# Fitting a helical minibinder to an MO25-like protein

How can one small protein cover a surface that is partly oily and partly charged? The site on the MO25-like protein At5g47540 mixes aliphatic side chains with a tyrosine, an arginine and glutamates. Burying nonpolar surface is generally favorable, but a polar group that loses its water needs a new partner.

The target sequence is: MLLDRSNSAVMTRYVSSRDNLMILMNLLRESSKSIQIEAFHVFKLFAANQHKPLDIVSILVANRSKLLRLFADFKLDKEDEQFEADKAQVVREIATLEPKEGP

The 93-residue starting binder is: SREELDEALEVARRLIEEIKRSDDPSVRMVKFLAALAIYIMIYERYMGGSDGAFPEKLERAIREQDRFGPGSAREIVRILEYLLRELEKLRRR

Structure prediction before any mutation:
């Protein structure tokens, strides 16, 4: 990942957008495998946001069971250790998210 | 490194070409979001000490996309190509 902490305010605003999150969640649920893979890579950025606004937290918590089921079924055709590590990290973040003050 | 920057820019250019060829609005939107994330990461990692207007231009482009509703391929490509040119100007400074 090319992420740099020096100017993360722009990334924070990007990953705090409710509309962007809703688009990604719909694509994860209702699209072909190839689109789901691309949506997952962007979704990782939303999951990694340590300063999630309340509306983002509410959406993730309200859909927690669906997201965890989706990720449990989500596998690449070829073995990919980095993908599985990324998925495990996202699953941990979603599974432990608290309604008021995540982590 | 310069090689990592060039590779990231190549990925972004590839996403633009894929958007141009796609007939699916969902494909276009996910690739648009991915390209924006790449631009943000490049700016923050390699150009973050710059006091240029790029962060403001990026945010305006995001707001303008939201205002248009379902993005057309033409508008998405225009926005991404504009931001790429602005990012490349910062690289040359």
């Amino acid at each position: 990942m090319l992420l740099d902490r020096s100017n993360s305010a722009v990334m924070t605003r990007y990953v705090s957008s409710r509309d962007n999150l809703m688009i990604l969640m719909n694509l994860l649920r209702e699209s072909s495998k190839s689109i789901q893979i691309e949506a997952f890579h962007v979704f990782k950025l939303f999951a990694a946001n340590q300063h999630k606004p309340l509306d983002i937290v509410s959406i993730l918590v309200a859909n927690r069971s669906k997201l965890l089921r989706l990720f449990a079924d989500f596998k690449l055709d070829k073995e990919d250790e980095q993908f599985e590590a990324d998925k495990a990290q996202v699953v941990r973040e979603i599974a432990t998210l608290e309604p008021k003050e995540g982590p | 490194s310069r090689e990592e920057l060039d590779e990231a820019l190549e990925v972004a250019r590839r996403l633009i070409e894929e958007i141009k060829r796609s007939d699916d609005p969902s494909v276009r939107m996910v690739k648009f979001l991915a390209a924006l994330a790449i631009y943000i990461m490049i700016y923050e990692r390699y150009m973050g000490g710059s006091d240029g207007a790029f962060p403001e231009k990026l945010e305006r482009a995001i707001r303008e996309q939201d205002r248009f509703g379902p993005g057309s391929a033409r508008e998405i490509v225009r926005i991404l190509e504009y931001l790429l040119r602005e990012l490349e100007k910062l690289r040359r400074r």

All structures here are modelled, and changes in binding are judged by a computed interface score rather than by experiment. Each mutant is made from the baseline, the best design so far. At the start, the binder's second helix supplies most of the contacts, with help from the third.

## p.Glu44Ala

What happens when Glu44, on the binder's second helix, shrinks to alanine? The mutant is about level by the score, and the baseline stays. Glutamate rests against target Ser8 and hydrogen-bonds to the backbone of target Met11, whereas alanine only grazes target Asn7. Binder Met41 also loses target Leu2. In this design, those contacts seem to bring little net benefit.

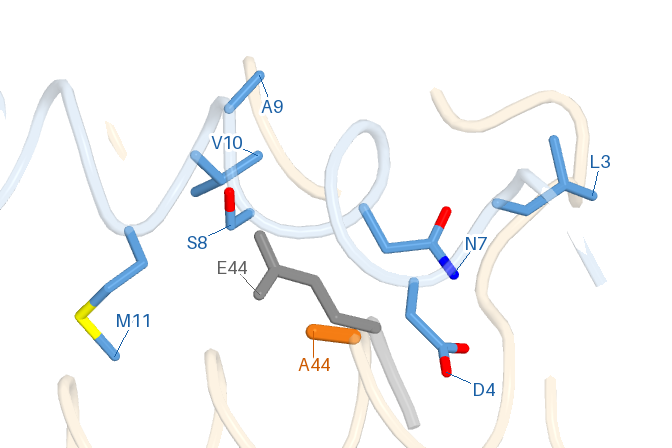
The p.Glu44Ala replacement, with the old side chain gray, the new one orange and target residues, including Asn7, Ser8 and Met11, blue. In every panel, a dashed line is a polar contact in that particular model; the text goes by what most predictions agree on, which may be fewer bonds.

## p.Glu4Lys, p.Val27Phe and p.Lys31Ala

How does a charge reversal on helix 1 combine with an added ring and a shortened lysine on helix 2? This mutant is predicted to bind more weakly and has no reliable placement. In the baseline, Val27 touches target Ile35, Lys31 forms a salt bridge with target Glu38, and Glu4 has no lasting target contact. The missing bridge is a plausible cause, but the three effects cannot be separated.

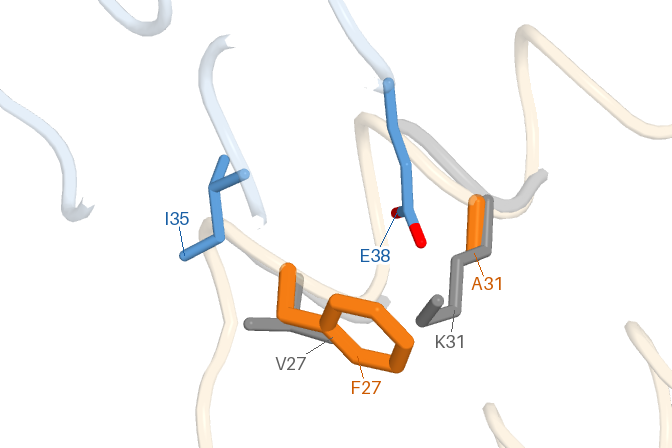
Replacements p.Val27Phe and p.Lys31Ala, overlaid on the earlier pose, with target Ile35 and Glu38.

## p.Met29Gly

What does removing the side chain of binder Met29 do? The result is inferior by the score, with an uncertain position on the target. Methionine lies against target Ile23, and glycine has nothing to offer in its place. Glycine also loosens helices, so both packing and the stability of helix 2 may suffer.

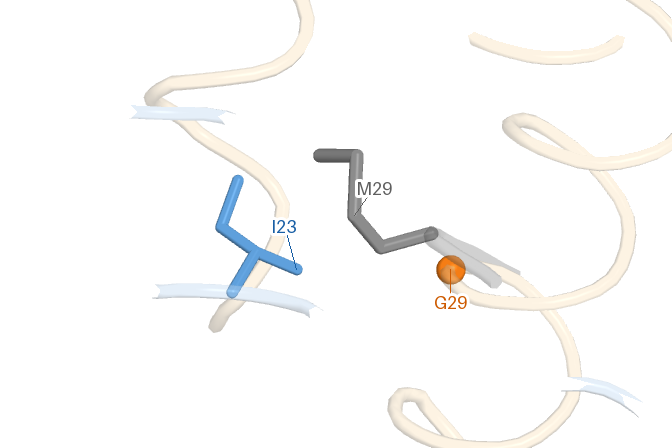
The p.Met29Gly replacement beside target Ile23.

## p.Leu33Ala, p.Tyr39Leu and p.Glu59Leu

What if two helix 2 side chains get smaller while one on helix 3 loses its charge? The mutant is predicted to bind more weakly, and no trustworthy complex emerges. Baseline Leu33 nestles among target Tyr14, Ile23 and Leu24, Glu59 pairs with target Arg13, and Tyr39 has no consistent target partner. Any of the replacements could contribute.

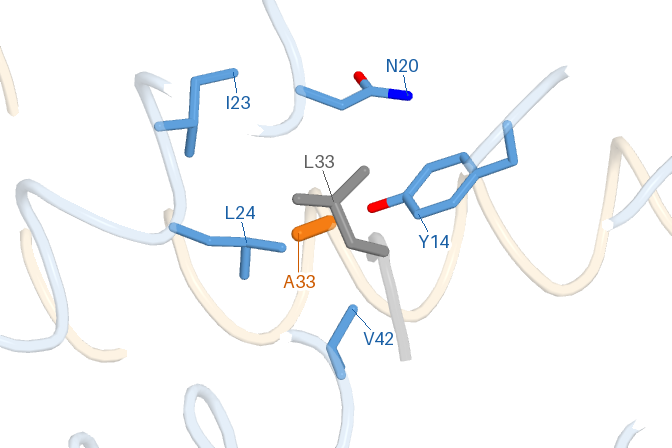
The p.Leu33Ala replacement with target Tyr14, Ile23 and Leu24.

## p.Lys31Gln

How does neutral glutamine compare with lysine at binder position 31? It is inferior by the score, and the binder's placement becomes doubtful. Lysine both leans on target Glu38 and complements its negative charge. Glutamine can donate hydrogen bonds but cannot form a salt bridge, which suggests that the positive charge matters.

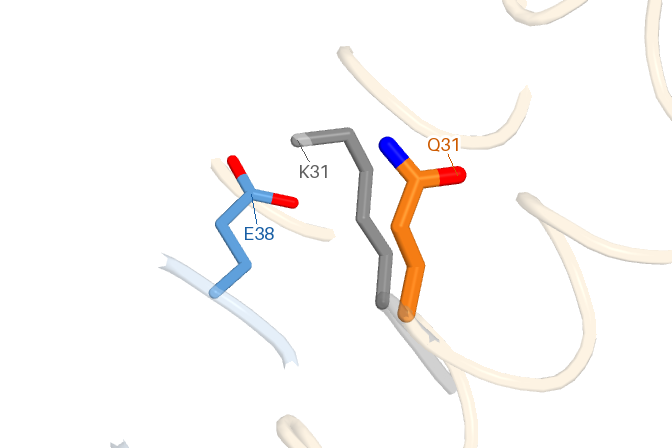
The p.Lys31Gln replacement, overlaid on the earlier pose, with target Glu38.

## p.Leu33Ala

What does alanine at binder position 33 do on its own? The mutant is predicted to bind more weakly, without a dependable pose. Alanine could in principle keep leucine's backbone hydrogen bond to target Tyr14, but its methyl group is probably too short to reach target Ile23 and Leu24. This replacement may also account for the earlier triple mutant's result.

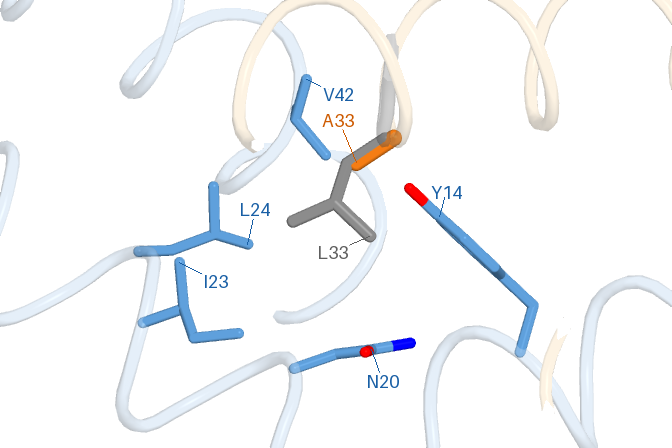
The p.Leu33Ala replacement among target Tyr14, Asn20, Ile23, Leu24 and Val42.

## p.Glu59Phe

What comes of trading an acid for an aromatic ring on helix 3? This mutant is predicted to bind far more tightly and becomes the baseline. Glu59 engages only target Arg13, through packing and a salt bridge, while Phe59 lies against target Val10, Arg13 and Tyr14. Binder Glu56 now bridges to the arginine, and binder Tyr43 gains contact with target Val10. The ring likely helps by covering more nonpolar surface while the arginine still has a charged partner.

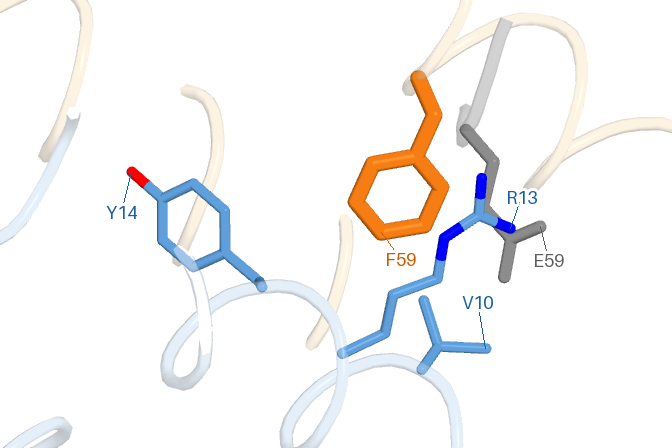
The p.Glu59Phe replacement with target Val10, Arg13 and Tyr14.

## p.Leu15His, p.Ala37Tyr and p.Ile40Met

How does the binder respond to histidine on helix 1, with tyrosine and methionine on helix 2? It is far inferior by the score and cannot be placed reliably. Baseline Ala37 skims target Met11, Tyr14 and Leu45, Ile40 sits against target Val10, Met11 and Tyr14, and Leu15 has no regular target contact. Tyrosine may overfill the space at position 37, though that effect is not isolated.

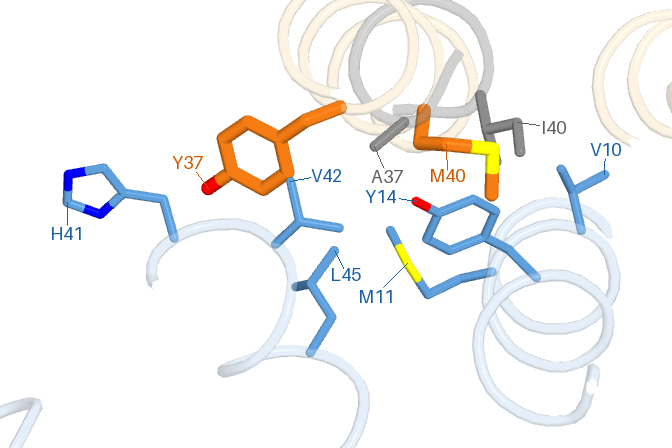
Replacements p.Ala37Tyr and p.Ile40Met near target Val10, Met11, Tyr14 and Leu45.

## p.Ala37Val

And what about valine alone at binder position 37? The mutant is predicted to bind more tightly and is carried forward. Where alanine only brushes the surface, valine makes firm contact with target Tyr14 and Leu45. Its two extra methyl groups appear to fill a small hydrophobic gap.

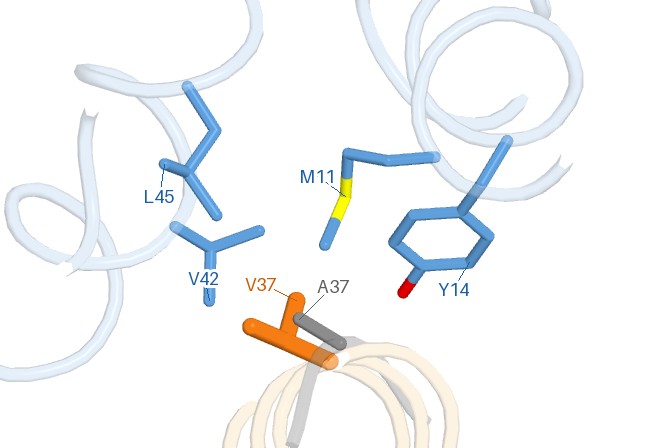
The p.Ala37Val replacement with target Met11, Tyr14, Val42 and Leu45.

## p.Phe59Glu

With Val37 in place, what does restoring the binder's Glu59 do? The mutant is predicted to bind far more weakly, so phenylalanine stays. Glutamate recovers its salt bridge with target Arg13 but gives up target Val10 and Tyr14. Elsewhere, binder Lys31 stops packing against target Glu38, and binder Glu44 loses a hydrogen bond to the backbone of target Ala9. The ion pair seems a poor exchange for the ring's broad contact.

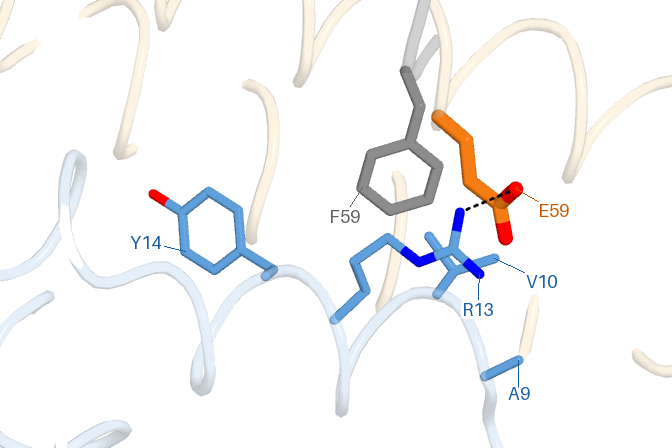
The p.Phe59Glu replacement with target Ala9, Val10, Arg13 and Tyr14.

## p.Leu15Arg

Does it matter if Leu15, on the binder's first helix, becomes arginine? The mutant is far inferior by the score, with no convincing pose. Interface contacts do not explain this, since the leucine has no stable ones. It may instead support the binder's own fold, which a charged side chain could disturb.

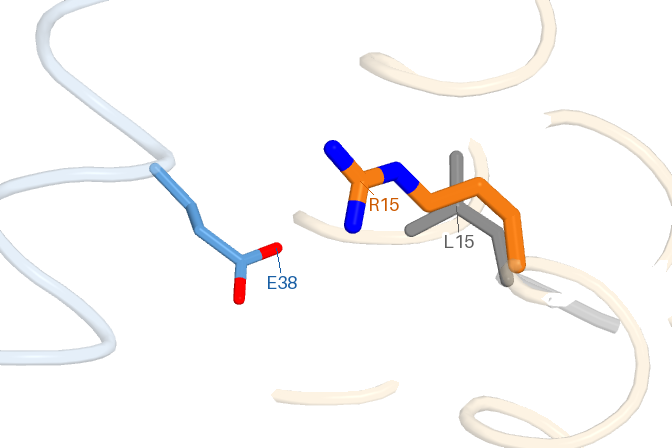
The p.Leu15Arg replacement, superimposed on the earlier pose, with target Glu38.

## p.Met29Trp

How does a larger side chain fare at binder position 29? The tryptophan mutant is predicted to bind far more weakly, and its docking is uncertain. Flexible methionine can adapt to target Ile23 in ways that a rigid double ring may not. Taken with the glycine result, this suggests a preference for intermediate size.

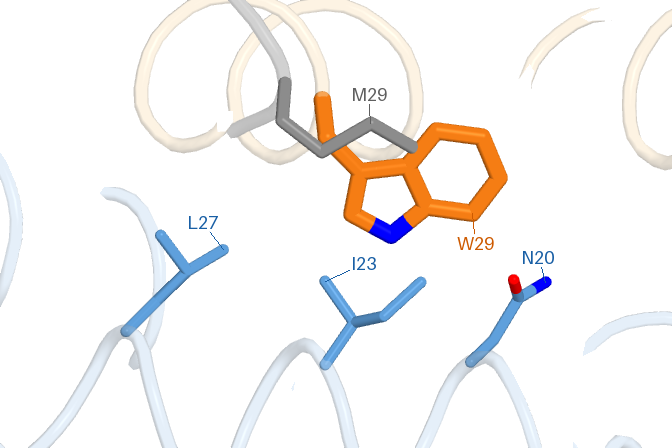
The p.Met29Trp replacement, superimposed on the earlier pose, with target Asn20, Ile23 and Leu27.

## p.Val30Lys, p.Glu44Leu and p.Ile62Val

What follows from adding one charge, removing another and trimming an isoleucine? The mutant is far inferior by the score and lacks a reliable pose. Baseline Val30 fits against target Leu27, Glu38 and Ala39, and Ile62 touches target Tyr14. Binder Glu44 by now hydrogen-bonds to target Ser8 and the backbone of target Ala9, Val10 and Met11. Burying a lysine or removing that network could each be costly.

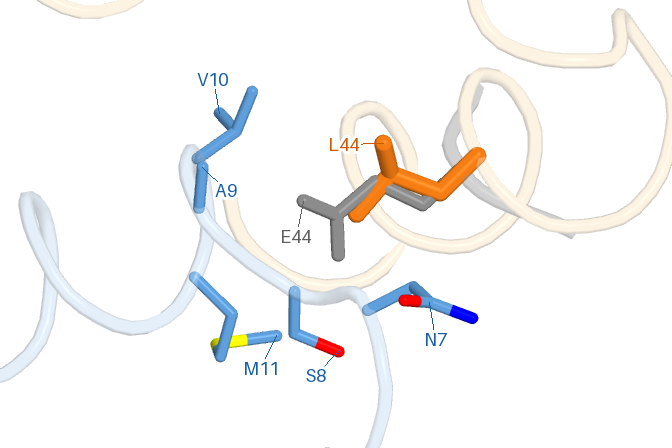
The p.Glu44Leu replacement, overlaid on the earlier pose, with target Asn7 through Met11.

## p.Val30Trp, p.Val37Leu and p.Glu44Trp

What if three side chains along helix 2 become bulkier? This mutant is predicted to bind far more weakly, and its arrangement on the target is unresolved. The replacements alter Val30 beside target Leu27, Val37 beside target Tyr14 and Leu45, and the hydrogen-bonding Glu44. Crowding is a reasonable guess, although no single position can be blamed.

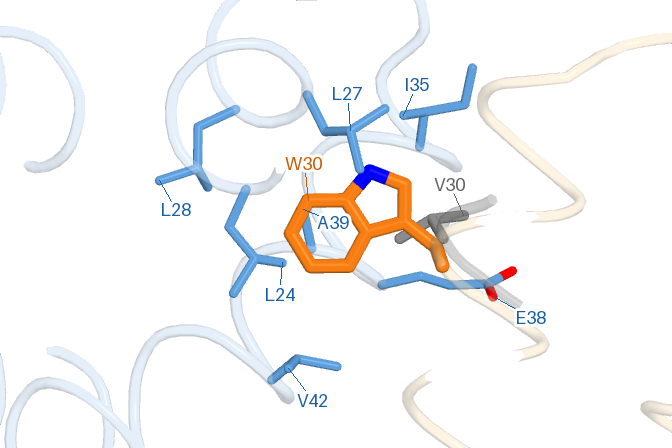
The p.Val30Trp replacement, overlaid on the earlier pose, near target Leu27, Ile35, Glu38 and Ala39.

## p.Glu44Met

Can methionine, similar in length, stand in for binder Glu44? The mutant is far inferior by the score, with no dependable placement. A carboxylate suits the start of a target helix, where the backbone NH groups of Ala9, Val10 and Met11 can use an acceptor, and methionine is a poor one. Alanine makes little difference in the starting design, where glutamate bonds only to target Met11, so this position may matter more once the fuller network forms.

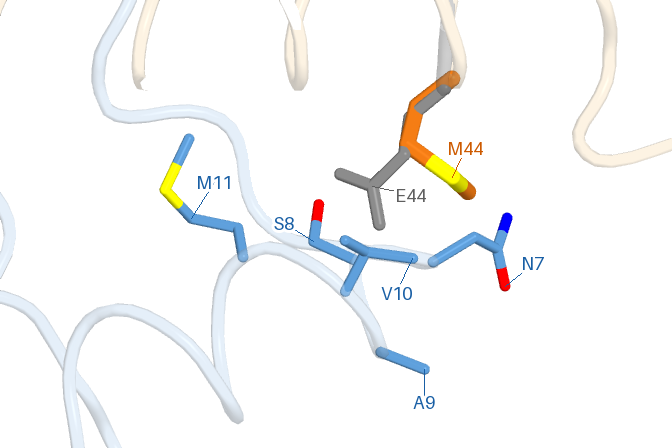
The p.Glu44Met replacement, superimposed on the earlier pose, with target Asn7 through Met11.

## p.Val27Phe

How does phenylalanine at binder position 27 behave by itself? The mutant is predicted to bind more weakly, so valine remains. Both side chains touch target Ile35, and the ring finds no additional partner. Meanwhile, binder Lys31 loses its packing against target Glu38, hinting that the bulk disturbs a contact one helical turn away.

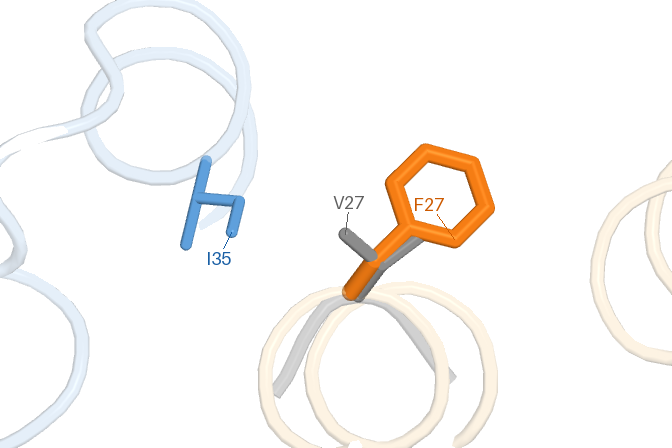
The p.Val27Phe replacement beside target Ile35.

## p.Leu33Gln, p.Ala34Ser and p.Ile62Val

What do two polar replacements on helix 2 and a shorter side chain on helix 3 produce? The mutant is superior by the score and becomes the baseline. Leu33 contacts target Leu24 and hydrogen-bonds through its backbone to target Tyr14. Gln33 also bonds to that tyrosine, and reaches both Ile23 and Leu24 of the target. Ser34 only grazes target Glu38 and Val42, while binder positions 36 and 62 lose contact with target Tyr14.

Elsewhere, binder Val30 gains target Ile35 and binder Val37 gains target Val42. Helix 2 may be seating more snugly, but the credit belongs to the three replacements as a group.

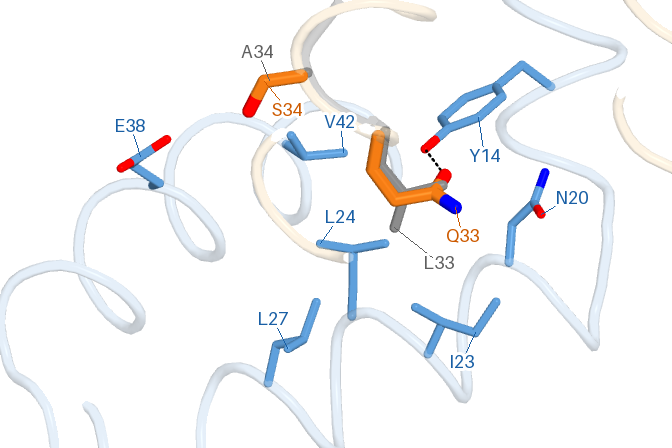
Replacements p.Leu33Gln and p.Ala34Ser near target Tyr14, Ile23, Leu24, Glu38 and Val42.

## p.Phe59Glu alongside Gln33, Ser34 and Val62

Does this adjusted interface change how glutamate fares at binder position 59? The mutant is again predicted to bind more weakly, though by a smaller margin, and Phe59 is retained. Glutamate bridges to target Arg13 but loses target Val10 and Tyr14, and binder Glu56 loses its own bridge to the arginine. In effect, it seems to swap one ion pair for another while sacrificing packing.

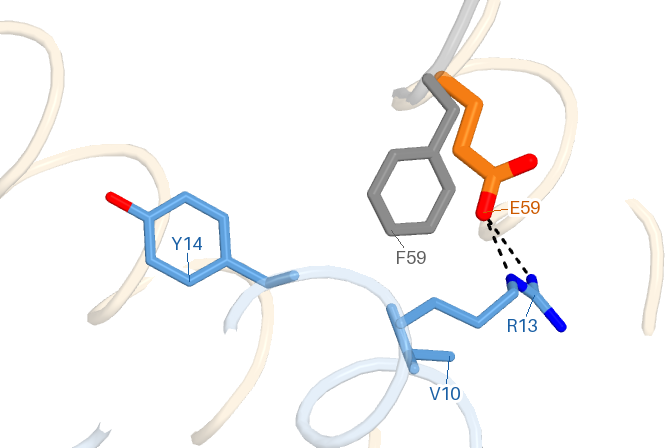
The p.Phe59Glu replacement with target Val10, Arg13 and Tyr14.

## What this target wants from a binder

The best design carries p.Leu33Gln, p.Ala34Ser, p.Ala37Val, p.Glu59Phe and p.Ile62Val. It is predicted to bind far more tightly than the start, with a confidently modelled interface.

Its sequence is: SREELDEALEVARRLIEEIKRSDDPSVRMVKFQSALVIYIMIYERYMGGSDGAFPEKLFRAVREQDRFGPGSAREIVRILEYLLRELEKLRRR

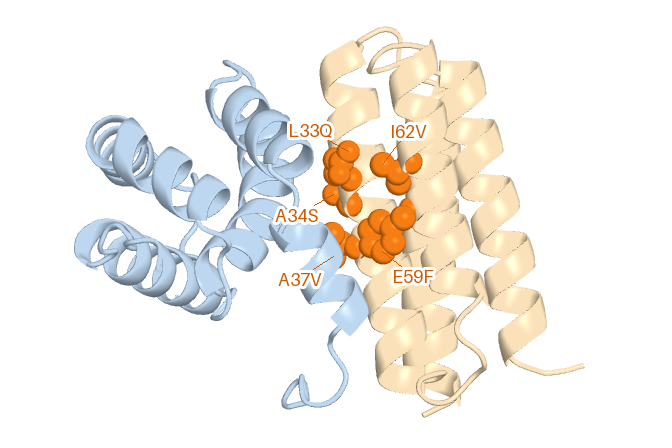
The whole final complex, with the target pale blue, the binder pale orange and the side chains that differ from the start as orange spheres.

The predictions favor closely fitted nonpolar packing around target Val10 and Tyr14. The clearest gains come from an aromatic ring at binder position 59 and a small branched side chain at 37, with Ile40 covering the same patch. Toward the start of helix 2, they favor compact Val27 against target Ile35 and flexible Met29 against target Ile23. Binder Val30 packs broadly, though it is never varied alone. Position 33 appears to need length, and glutamine serves well in the company of Ser34 and Val62.

Around this core, the predictions favor specific polar partners: binder Lys31 for target Glu38, binder Glu44 for the target backbone from Ala9 to Met11 and, judging from contacts alone, binder Glu56 for target Arg13. They disfavor large rings at binder positions 27 and 29, very short residues at 29 and 33, a neutral residue at 31, methionine at 44 and glutamate at 59. They also disfavor arginine in place of Leu15, a reminder that a binder residue can matter without steadily touching the target.